# Tracing replacements in a nanobody against HmoA

The binder covers a largely helical patch on the heme-degrading monooxygenase HmoA from Actinomycetes, together with the adjoining loops. This surface mixes hydrophobic side chains, charged groups and exposed backbone.

Target sequence: MALEIALIDVVAGQEEAFEAAYREARRQLTAAGALSIRMTRGIETPTRFVLLVEWDSVETHEAFRAGEGFPIWRGLIGPHFANAPHVEHFNDVEG

Starting nanobody (VHH): QVQLVESGGGLVQPGGSLRLSCVDSRSLISSSFVNWYRQAPGKERELVAALALTGRAGYADSVKGRFTISRDNAKNTVYLQMRDLKPEDTAVYYCNLIKEKDYLEGPWGQGTQVTVSS

Here is the predicted structure of the unmutated complex.
Amino acid sequence: MALEIALIDVVAGQEEAFEAAYREARRQLTAAGALSIRMTRGIETPTRFVLLVEWDSVETHEAFRAGEGFPIWRGLIGPHFANAPHVEHFNDVEG
Amino acid sequence: QVQLVESGGGLVQPGGSLRLSCVDSRSLISSSFVNWYRQAPGKERELVAALALTGRAGYADSVKGRFTISRDNAKNTVYLQMRDLKPEDTAVYYCNLIKEKDYLEGPWGQGTQVTVSS
């Protein structure tokens, strides 16, 4: 299992539009096998968001990026990005 | 300055076909993600079709099976082939580009009007 973290800065004034776009776009992640999805908005910096997605592997996330759902996902949320999102994958630390 | 030019719109009868074109004067289409959007009067702009650099395409449910997005790298053009057009497809159609390494979209073009009516 791999946890994807995406740190997303949204253009100031477009936060609500980004949230709406995410609500429409998230079904593409579910259809591609995402095990869980959380989108969070910054309290100190309301233009900053963190997306957390559990995949069974990094390879499953990469398969999503090659599939039909990815262009739709990117096309819905991408217009709201203020800069390139930072994306990494993490393993659980047992305990 | 980057300038996207959409073309190929027009007036057609229901059931008709049109092919829209998207050209970037700076020849960046082969290195960019390409999306088509549309906006009807009084409505929000909505995603219609998206084309990844790999050539994989995605479509909105309302147009799936009727619209096809494609790329011609020799002509630096992305097409939206629309078939079996319906009155609800009436809108201004826009393309938008981002480079694979860029997550920011460039400015919107003027669009091309598609009108489907008897």

All structures and binding outcomes here are computed, and none comes from an experiment. Numbering is sequential along each chain, with no antibody scheme applied.

Initially, the binder's framework Leu47 rests on target Ile72, Gly75 and Leu76, and its Tyr37 hydrogen-bonds to the Gly75 backbone. CDR1 meets target Phe70, CDR2 covers Ala66, Gly67 and Pro71, and CDR3 reaches from Arg74 to Pro85. Each trial makes replacements in the working design, the best binder so far, and is compared with it.

## Trial 1: F33D, Y59W, Y103R, E105D

These replacements, spanning all three CDRs, are predicted to be deleterious. Beforehand, binder Phe33 packs against target Phe70, Tyr59 grazes Ile72, Tyr103 covers Arg74, Phe81, Ala84 and Pro85, and Glu105 meets Pro79. The variant has no reliable pose, so the cause cannot be traced.

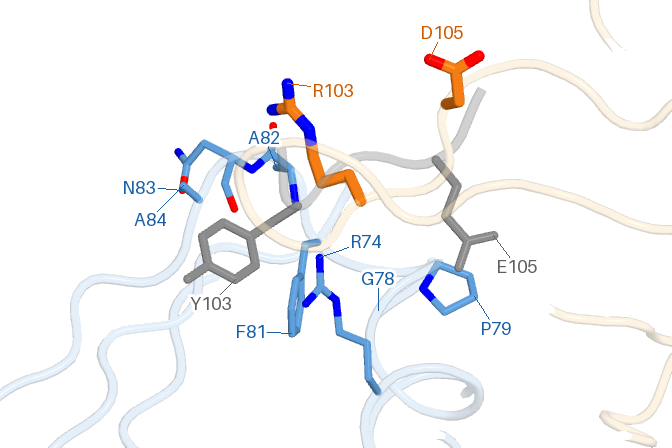
Y103R and E105D near target Arg74, Pro79 and Phe81, with old side chains gray, new ones orange and target residues blue. Here and below, any dashes link polar atoms that lie close in one sampled model; the discussion ignores those that don't recur across predictions.

## Trial 2: Y103G

This CDR3 replacement is predicted to be beneficial. Binder Gly103 gives up the tyrosine's broad packing and only brushes target Gly78 and Phe81. The pose shifts: binder Asp102 gains a hydrogen bond to the target's Ala84 backbone, Leu104 reaches Pro79, and Ala52 reaches Pro71. Glycine's size and flexibility probably let its neighbors settle closer. Gly103 joins the working design.

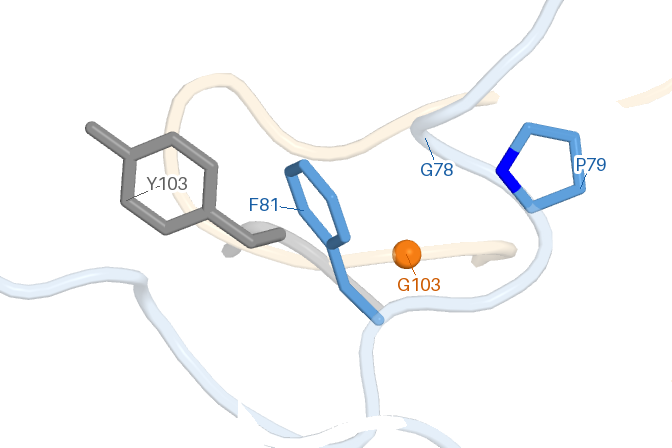
Y103G beside target Gly78, Pro79 and Phe81.

## Trial 3: G103A

Adding a methyl group here is predicted to be deleterious. Binder Ala103 packs against target Phe81, but Asp102 loses its bond to the target's Ala84 backbone. Even a small side chain appears to disturb the loop's fit, and glycine stays.

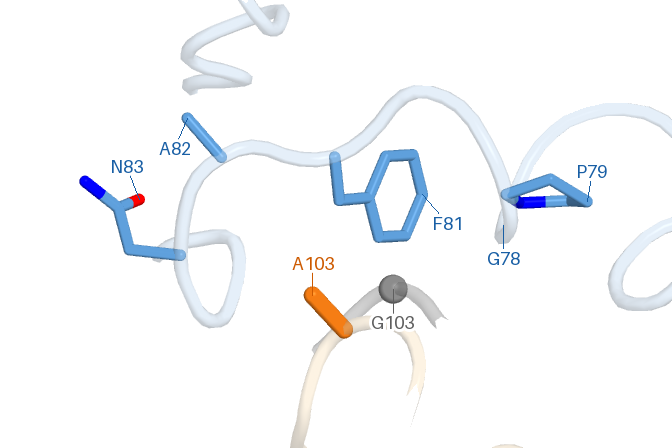
G103A near target Phe81 and Asn83.

## Trial 4: I29V, D102N, G103Y, L104R

The predicted effect is deleterious. Binder Ile29 in CDR1 has no stable contact to lose, whereas Asp102 bonds with target Arg74 and Ala84, and Leu104 rests on Pro79. No dependable pose remains. Restoring Tyr103 reverses an earlier gain and may contribute, but it is not isolated.

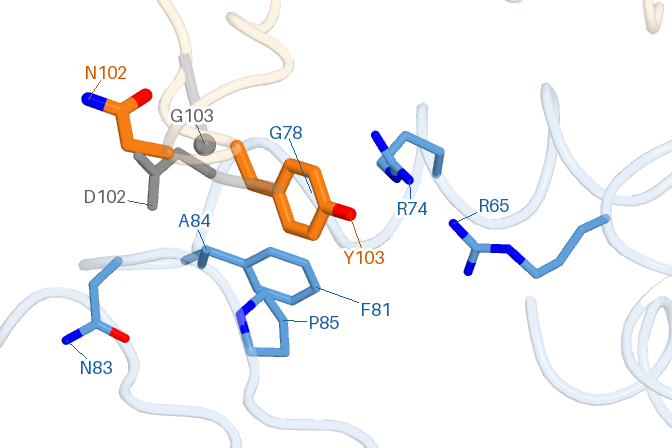
G103Y and D102N near target Arg74, Phe81 and Ala84.

## Trial 5: F33L, G103R

This pair is predicted to be deleterious. It removes the CDR1 ring lying against target Phe70, Pro71 and Arg74 and puts a long, charged side chain in place of the CDR3 glycine. Either could matter, and the variant's placement is too uncertain to tell.

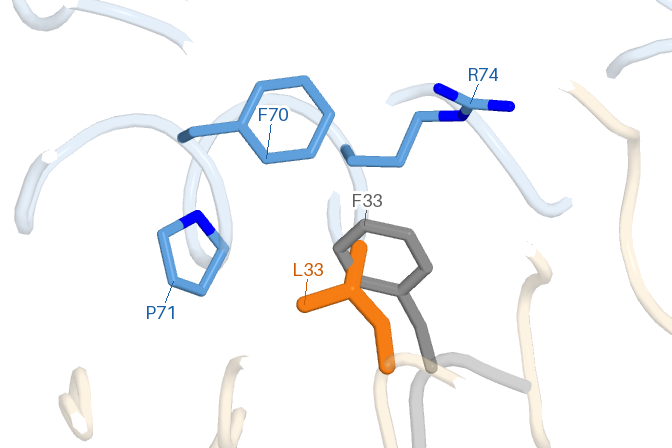
F33L beside target Phe70, Pro71 and Arg74.

## Trial 6: N35D, G58A

Together these are predicted to be strongly deleterious. Binder Asn35 in CDR1 lightly touches target Gly75, and Gly58 in CDR2 skims Glu68, Pro71 and Ile72. Added charge or bulk may fit poorly so near the helix, though no credible pose shows this.

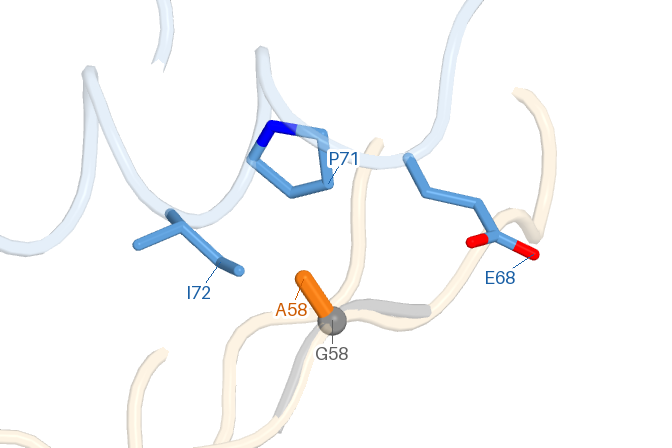
G58A near target Glu68, Pro71 and Ile72.

## Trial 7: R56W, G103S

A deleterious effect is predicted. In CDR2, Trp56 packs against target Glu68 and Ile72 but lacks the arginine's hydrogen bond to the Ala66 backbone. Binder Ser103 bonds through its backbone to target Arg74. As the pose moves, binder Phe33 and Lys99 lose Arg74, and Ile98 loses Pro79, apparently outweighing the gains.

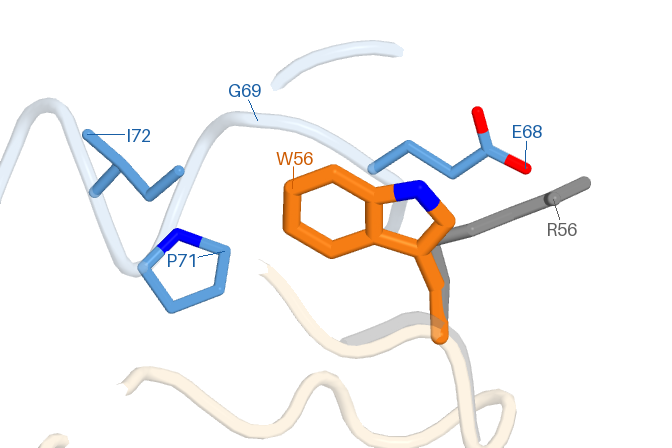
R56W near target Glu68, Pro71 and Ile72.

## Trial 8: G58V, L104M

These replacements are predicted to be highly deleterious, and no trustworthy pose emerges. Valine adds a branched side chain where CDR2 skims the helix, while methionine replaces the CDR3 leucine on target Pro79. Crowding at binder position 58 is plausible but unproven.

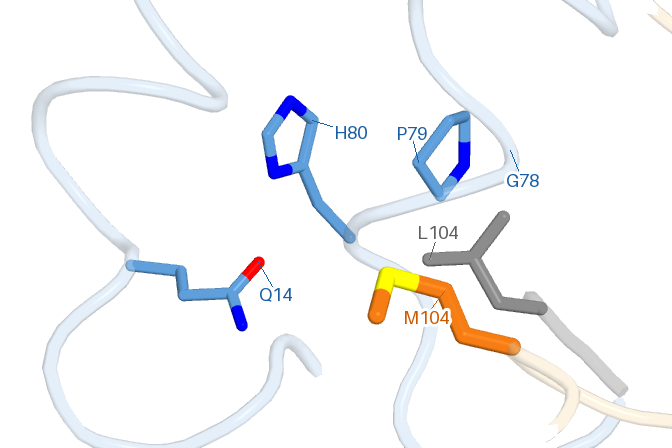
L104M near target Gly78, Pro79 and His80.

## Trial 9: A50D

This single CDR2 replacement is predicted to be strongly deleterious. Binder Ala50 packs against target Pro71, and the aspartate variant finds no convincing pose. Burying a carboxylate against a nonpolar ring probably strips away its water without supplying a partner.

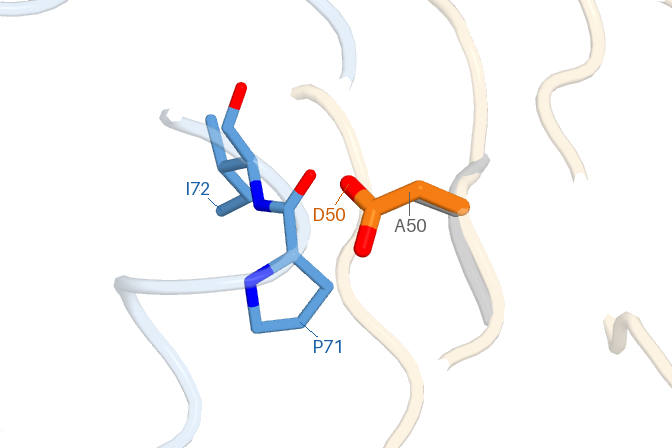
A50D beside target Pro71 and Ile72.

## Trial 10: V34A, D102T

The prediction is markedly deleterious, with no reliable pose. Binder Asp102 in CDR3 had hydrogen-bonded to target Arg74 and Ala84, and branched threonine may reshape that turn. Val34 in CDR1 makes no lasting target contact but could support the nanobody's fold.

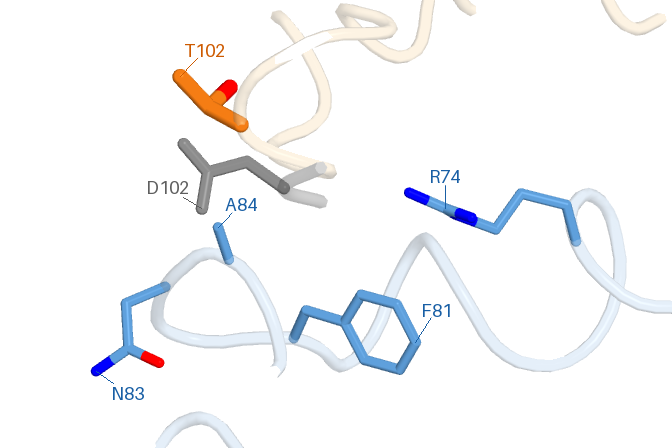
D102T near target Arg74, Asn83 and Ala84.

## Trial 11: K99A

Shortening this CDR3 side chain is predicted to be strongly deleterious, leaving the pose unresolved. Binder Lys99 bonds to target Arg74 through its backbone, which alanine also has, so the contacts do not explain the loss. The lysine may help shape the loop.

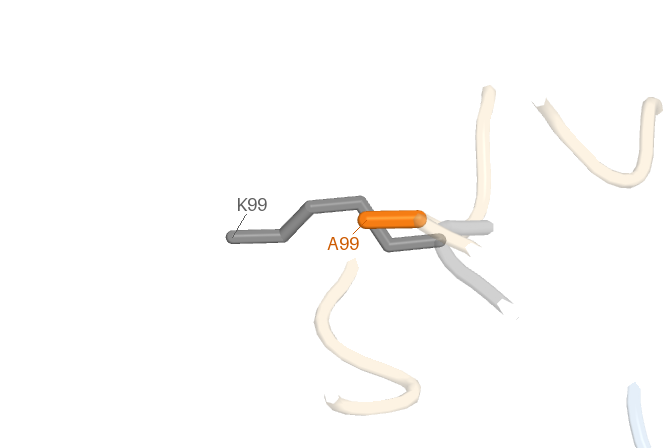
K99A, with no target residue close enough to be drawn.

## Trial 12: R56I, Y59N

This CDR2 pair is predicted to be beneficial. Binder Ile56 keeps the packing on target Glu68 while giving up Ala66 and Gly67, and Asn59 grazes Ile72 as tyrosine did. Elsewhere, binder Tyr37 gains packing on target Gly75, Ala50 reaches Ile72, and Asp102 bonds to the Asn83 backbone, although Phe33 leaves Pro71. The benefit may lie in this closer overall seating. Both replacements are kept.

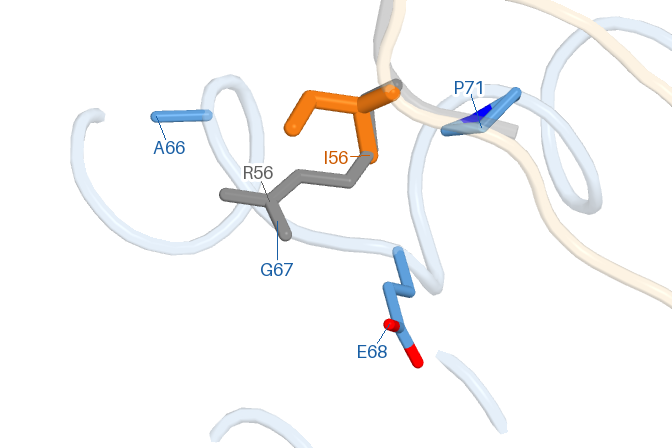
R56I near target Ala66, Gly67 and Glu68.

## Trial 13: T54N, I98F, D102N, E105S

These four are predicted to be beneficial as a group. In CDR3, Phe98 adds target Gly75 to the Arg74, Gly78 and Pro79 that isoleucine covered. Glycines leave a helix surface open, which should suit a flat ring. Binder Asn102 exchanges the aspartate's bonds for a backbone-to-backbone bond with target Phe81. Asn54 in CDR2 just reaches target Arg65, position 105 still lacks a steady contact, and binder Asn35 takes over from Tyr37 at Gly75. All four enter the working design.

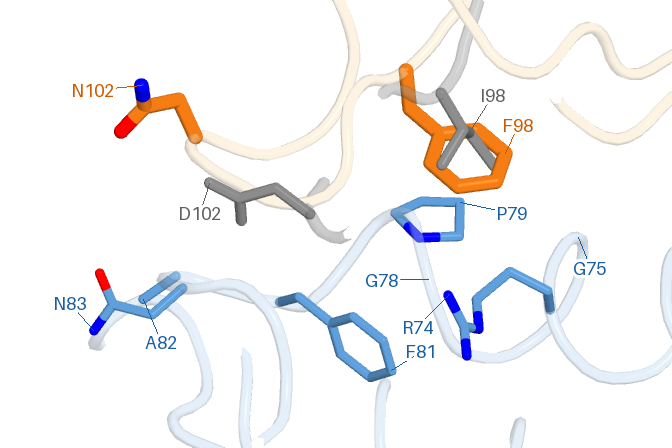
I98F and D102N near target Arg74, Gly75, Gly78 and Phe81.

## Trial 14: N35L, G58V, F98I, K99Q

This combination is predicted to be deleterious. Binder Leu35 cannot make the asparagine's hydrogen bond to target Gly75, and Ile98 retains only Arg74. Binder Val58 presses on target Glu68 and Ile72, while Gln99, like the lysine here, has no stable contact. The pose shifts, and binder Ala52 and Ile56 lose target Pro71. Reduced coverage of the helix may be responsible.

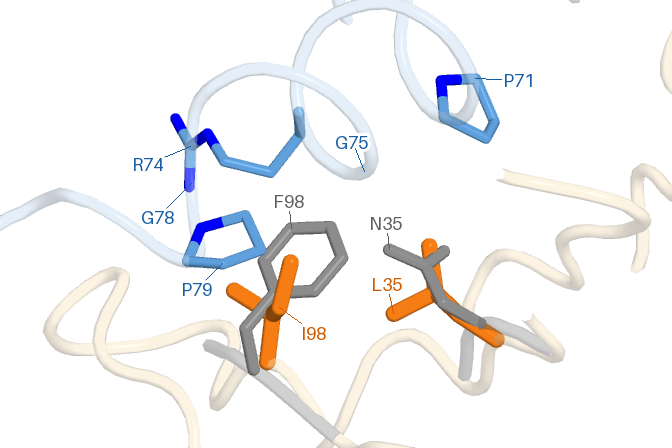
F98I and N35L near target Arg74, Gly75 and Gly78.

## Trial 15: N59G, F98Y, E100K

A strongly deleterious outcome is predicted. Binder Tyr98 keeps the ring's packing and adds hydrogen bonds to the backbone of target Arg74 and Gly75, while position 59 still grazes Ile72. However, replacing CDR3 Glu100 removes a salt bridge with target Arg74 and a backbone bond with Ala84. Putting lysine beside that arginine is a likely cause, though not an isolated one.

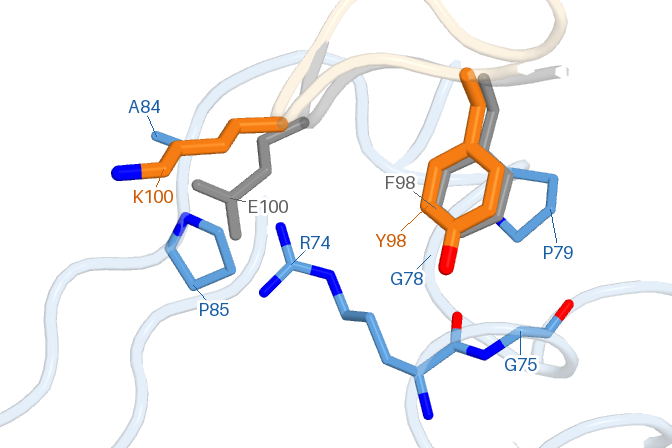
F98Y and E100K near target Arg74, Gly75 and Ala84.

## Trial 16: F33A, N35T, F98Y, N102K

This set is predicted to be highly deleterious. In CDR1, Ala33 loses target Arg74 and Thr35 loses the bond to Gly75. In CDR3, Lys102 and Glu100 lose backbone bonds with target Phe81 and Ala84, respectively. New bonds from binder Tyr98 to target Arg74 and from Leu104 to Pro79 apparently cannot compensate.

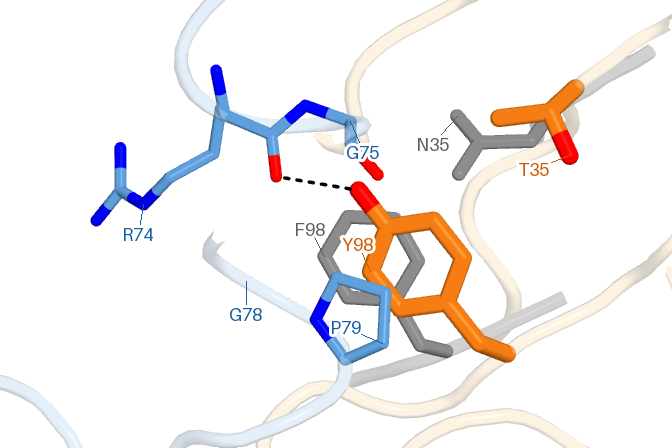
F98Y and N35T near target Arg74, Gly75 and Pro79.

## Trial 17: F33D, N59Y, L104R

The three together are predicted to be beneficial and are carried forward. Binder Asp33 turns packing against target Arg74 into a salt bridge. Arg104 leaves target Pro79 to pack against Ala82 and hydrogen-bond to its backbone, while Tyr59 still only brushes Ile72. In the shifted pose, binder Phe98 reaches target Phe81 and Tyr37 replaces Asn35 at Gly75. F33D and L104R each appeared in an earlier deleterious set, so their value may depend on the surrounding residues.

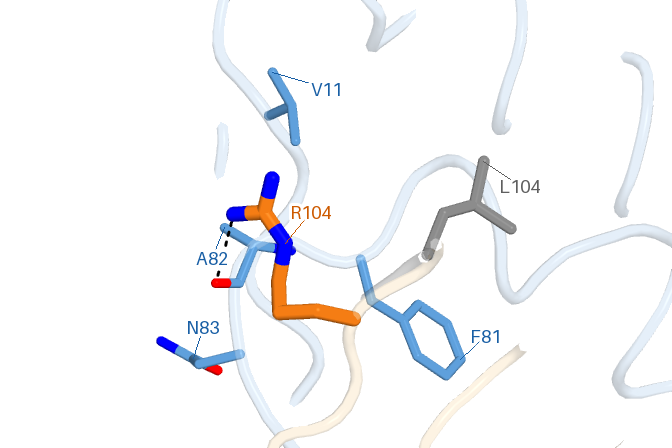
L104R near target Phe81, Ala82 and Asn83.

## Trial 18: D33N, A57D

This pair is predicted to be strongly deleterious. Uncharged Asn33 loses the salt bridge to target Arg74. In CDR2, Asp57 skims target Glu68 and Pro71 as alanine did, but now brings like charges together. Binder Ile56 also slips off target Gly67 and Glu68, and Phe98 off Phe81. Both charge changes could contribute.

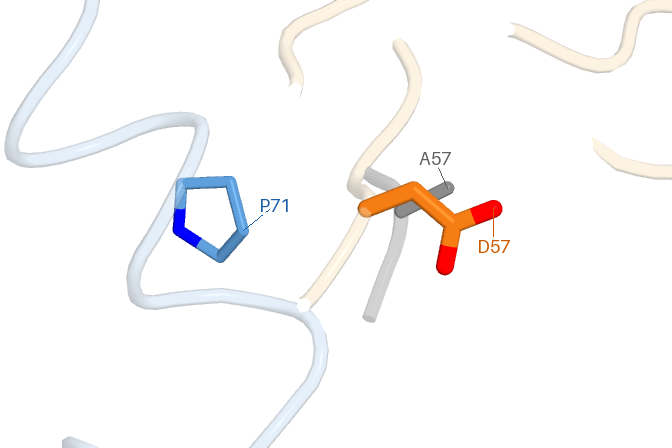
A57D beside target Pro71.

## Trial 19: N102D, G103D, S105F

These CDR3 replacements are predicted to be severely deleterious. Binder Asp103 gains packing on target Ala84, and Phe105 on Gly78 and Pro79. Yet position 102 loses its backbone bond, by now with target Ala84, Phe98 loses Gly78 and Phe81, and Glu100 loses a salt bridge with Arg65. The added bulk seems to displace more useful contacts.

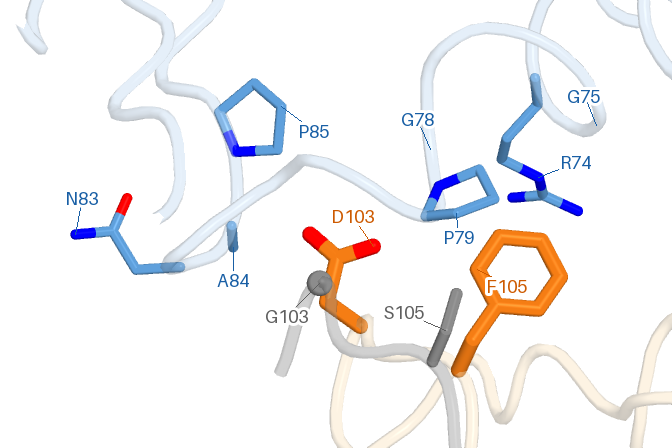
S105F and G103D near target Gly78, Pro79 and Ala84.

## What HmoA wants from a binder

The best design overall comes from trial 17. It is predicted to bind far better than the starting nanobody, with a confidently modelled interface.

Final sequence: QVQLVESGGGLVQPGGSLRLSCVDSRSLISSSDVNWYRQAPGKERELVAALALNGIAGYADSVKGRFTISRDNAKNTVYLQMRDLKPEDTAVYYCNLFKEKNGRSGPWGQGTQVTVSS

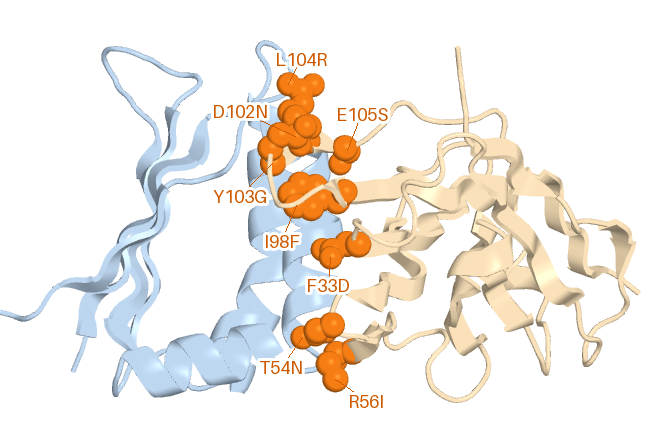
The final complex, with the target pale blue, the binder pale orange and side chains that differ from the start as orange spheres.

The predictions favor acidic partners for the target's arginines: binder Asp33 and Glu100 both pair with Arg74, Glu100 also with Arg65, and framework Asp61 with Arg27. Along the helix they favor nonpolar packing, with small Ala50 and Ala52 on target Pro71, Ile56 on Gly67 and Glu68, Leu47 on Ile72, Gly75 and Leu76, and the Phe98 ring across Arg74, Gly78 and Phe81. Exposed target backbone takes hydrogen bonds, at Gly75 from binder Tyr37, at Ala82 from Arg104 and at Ala84 from the Asn102 backbone.

Single replacements give the clearest predicted guidance: keep glycine at binder position 103, keep Lys99 rather than alanine, and avoid aspartate at 50. More tentatively, since these came in groups, the predictions disfavor enlarging Gly58, putting tyrosine at 98, and removing the negative charges that face target Arg74.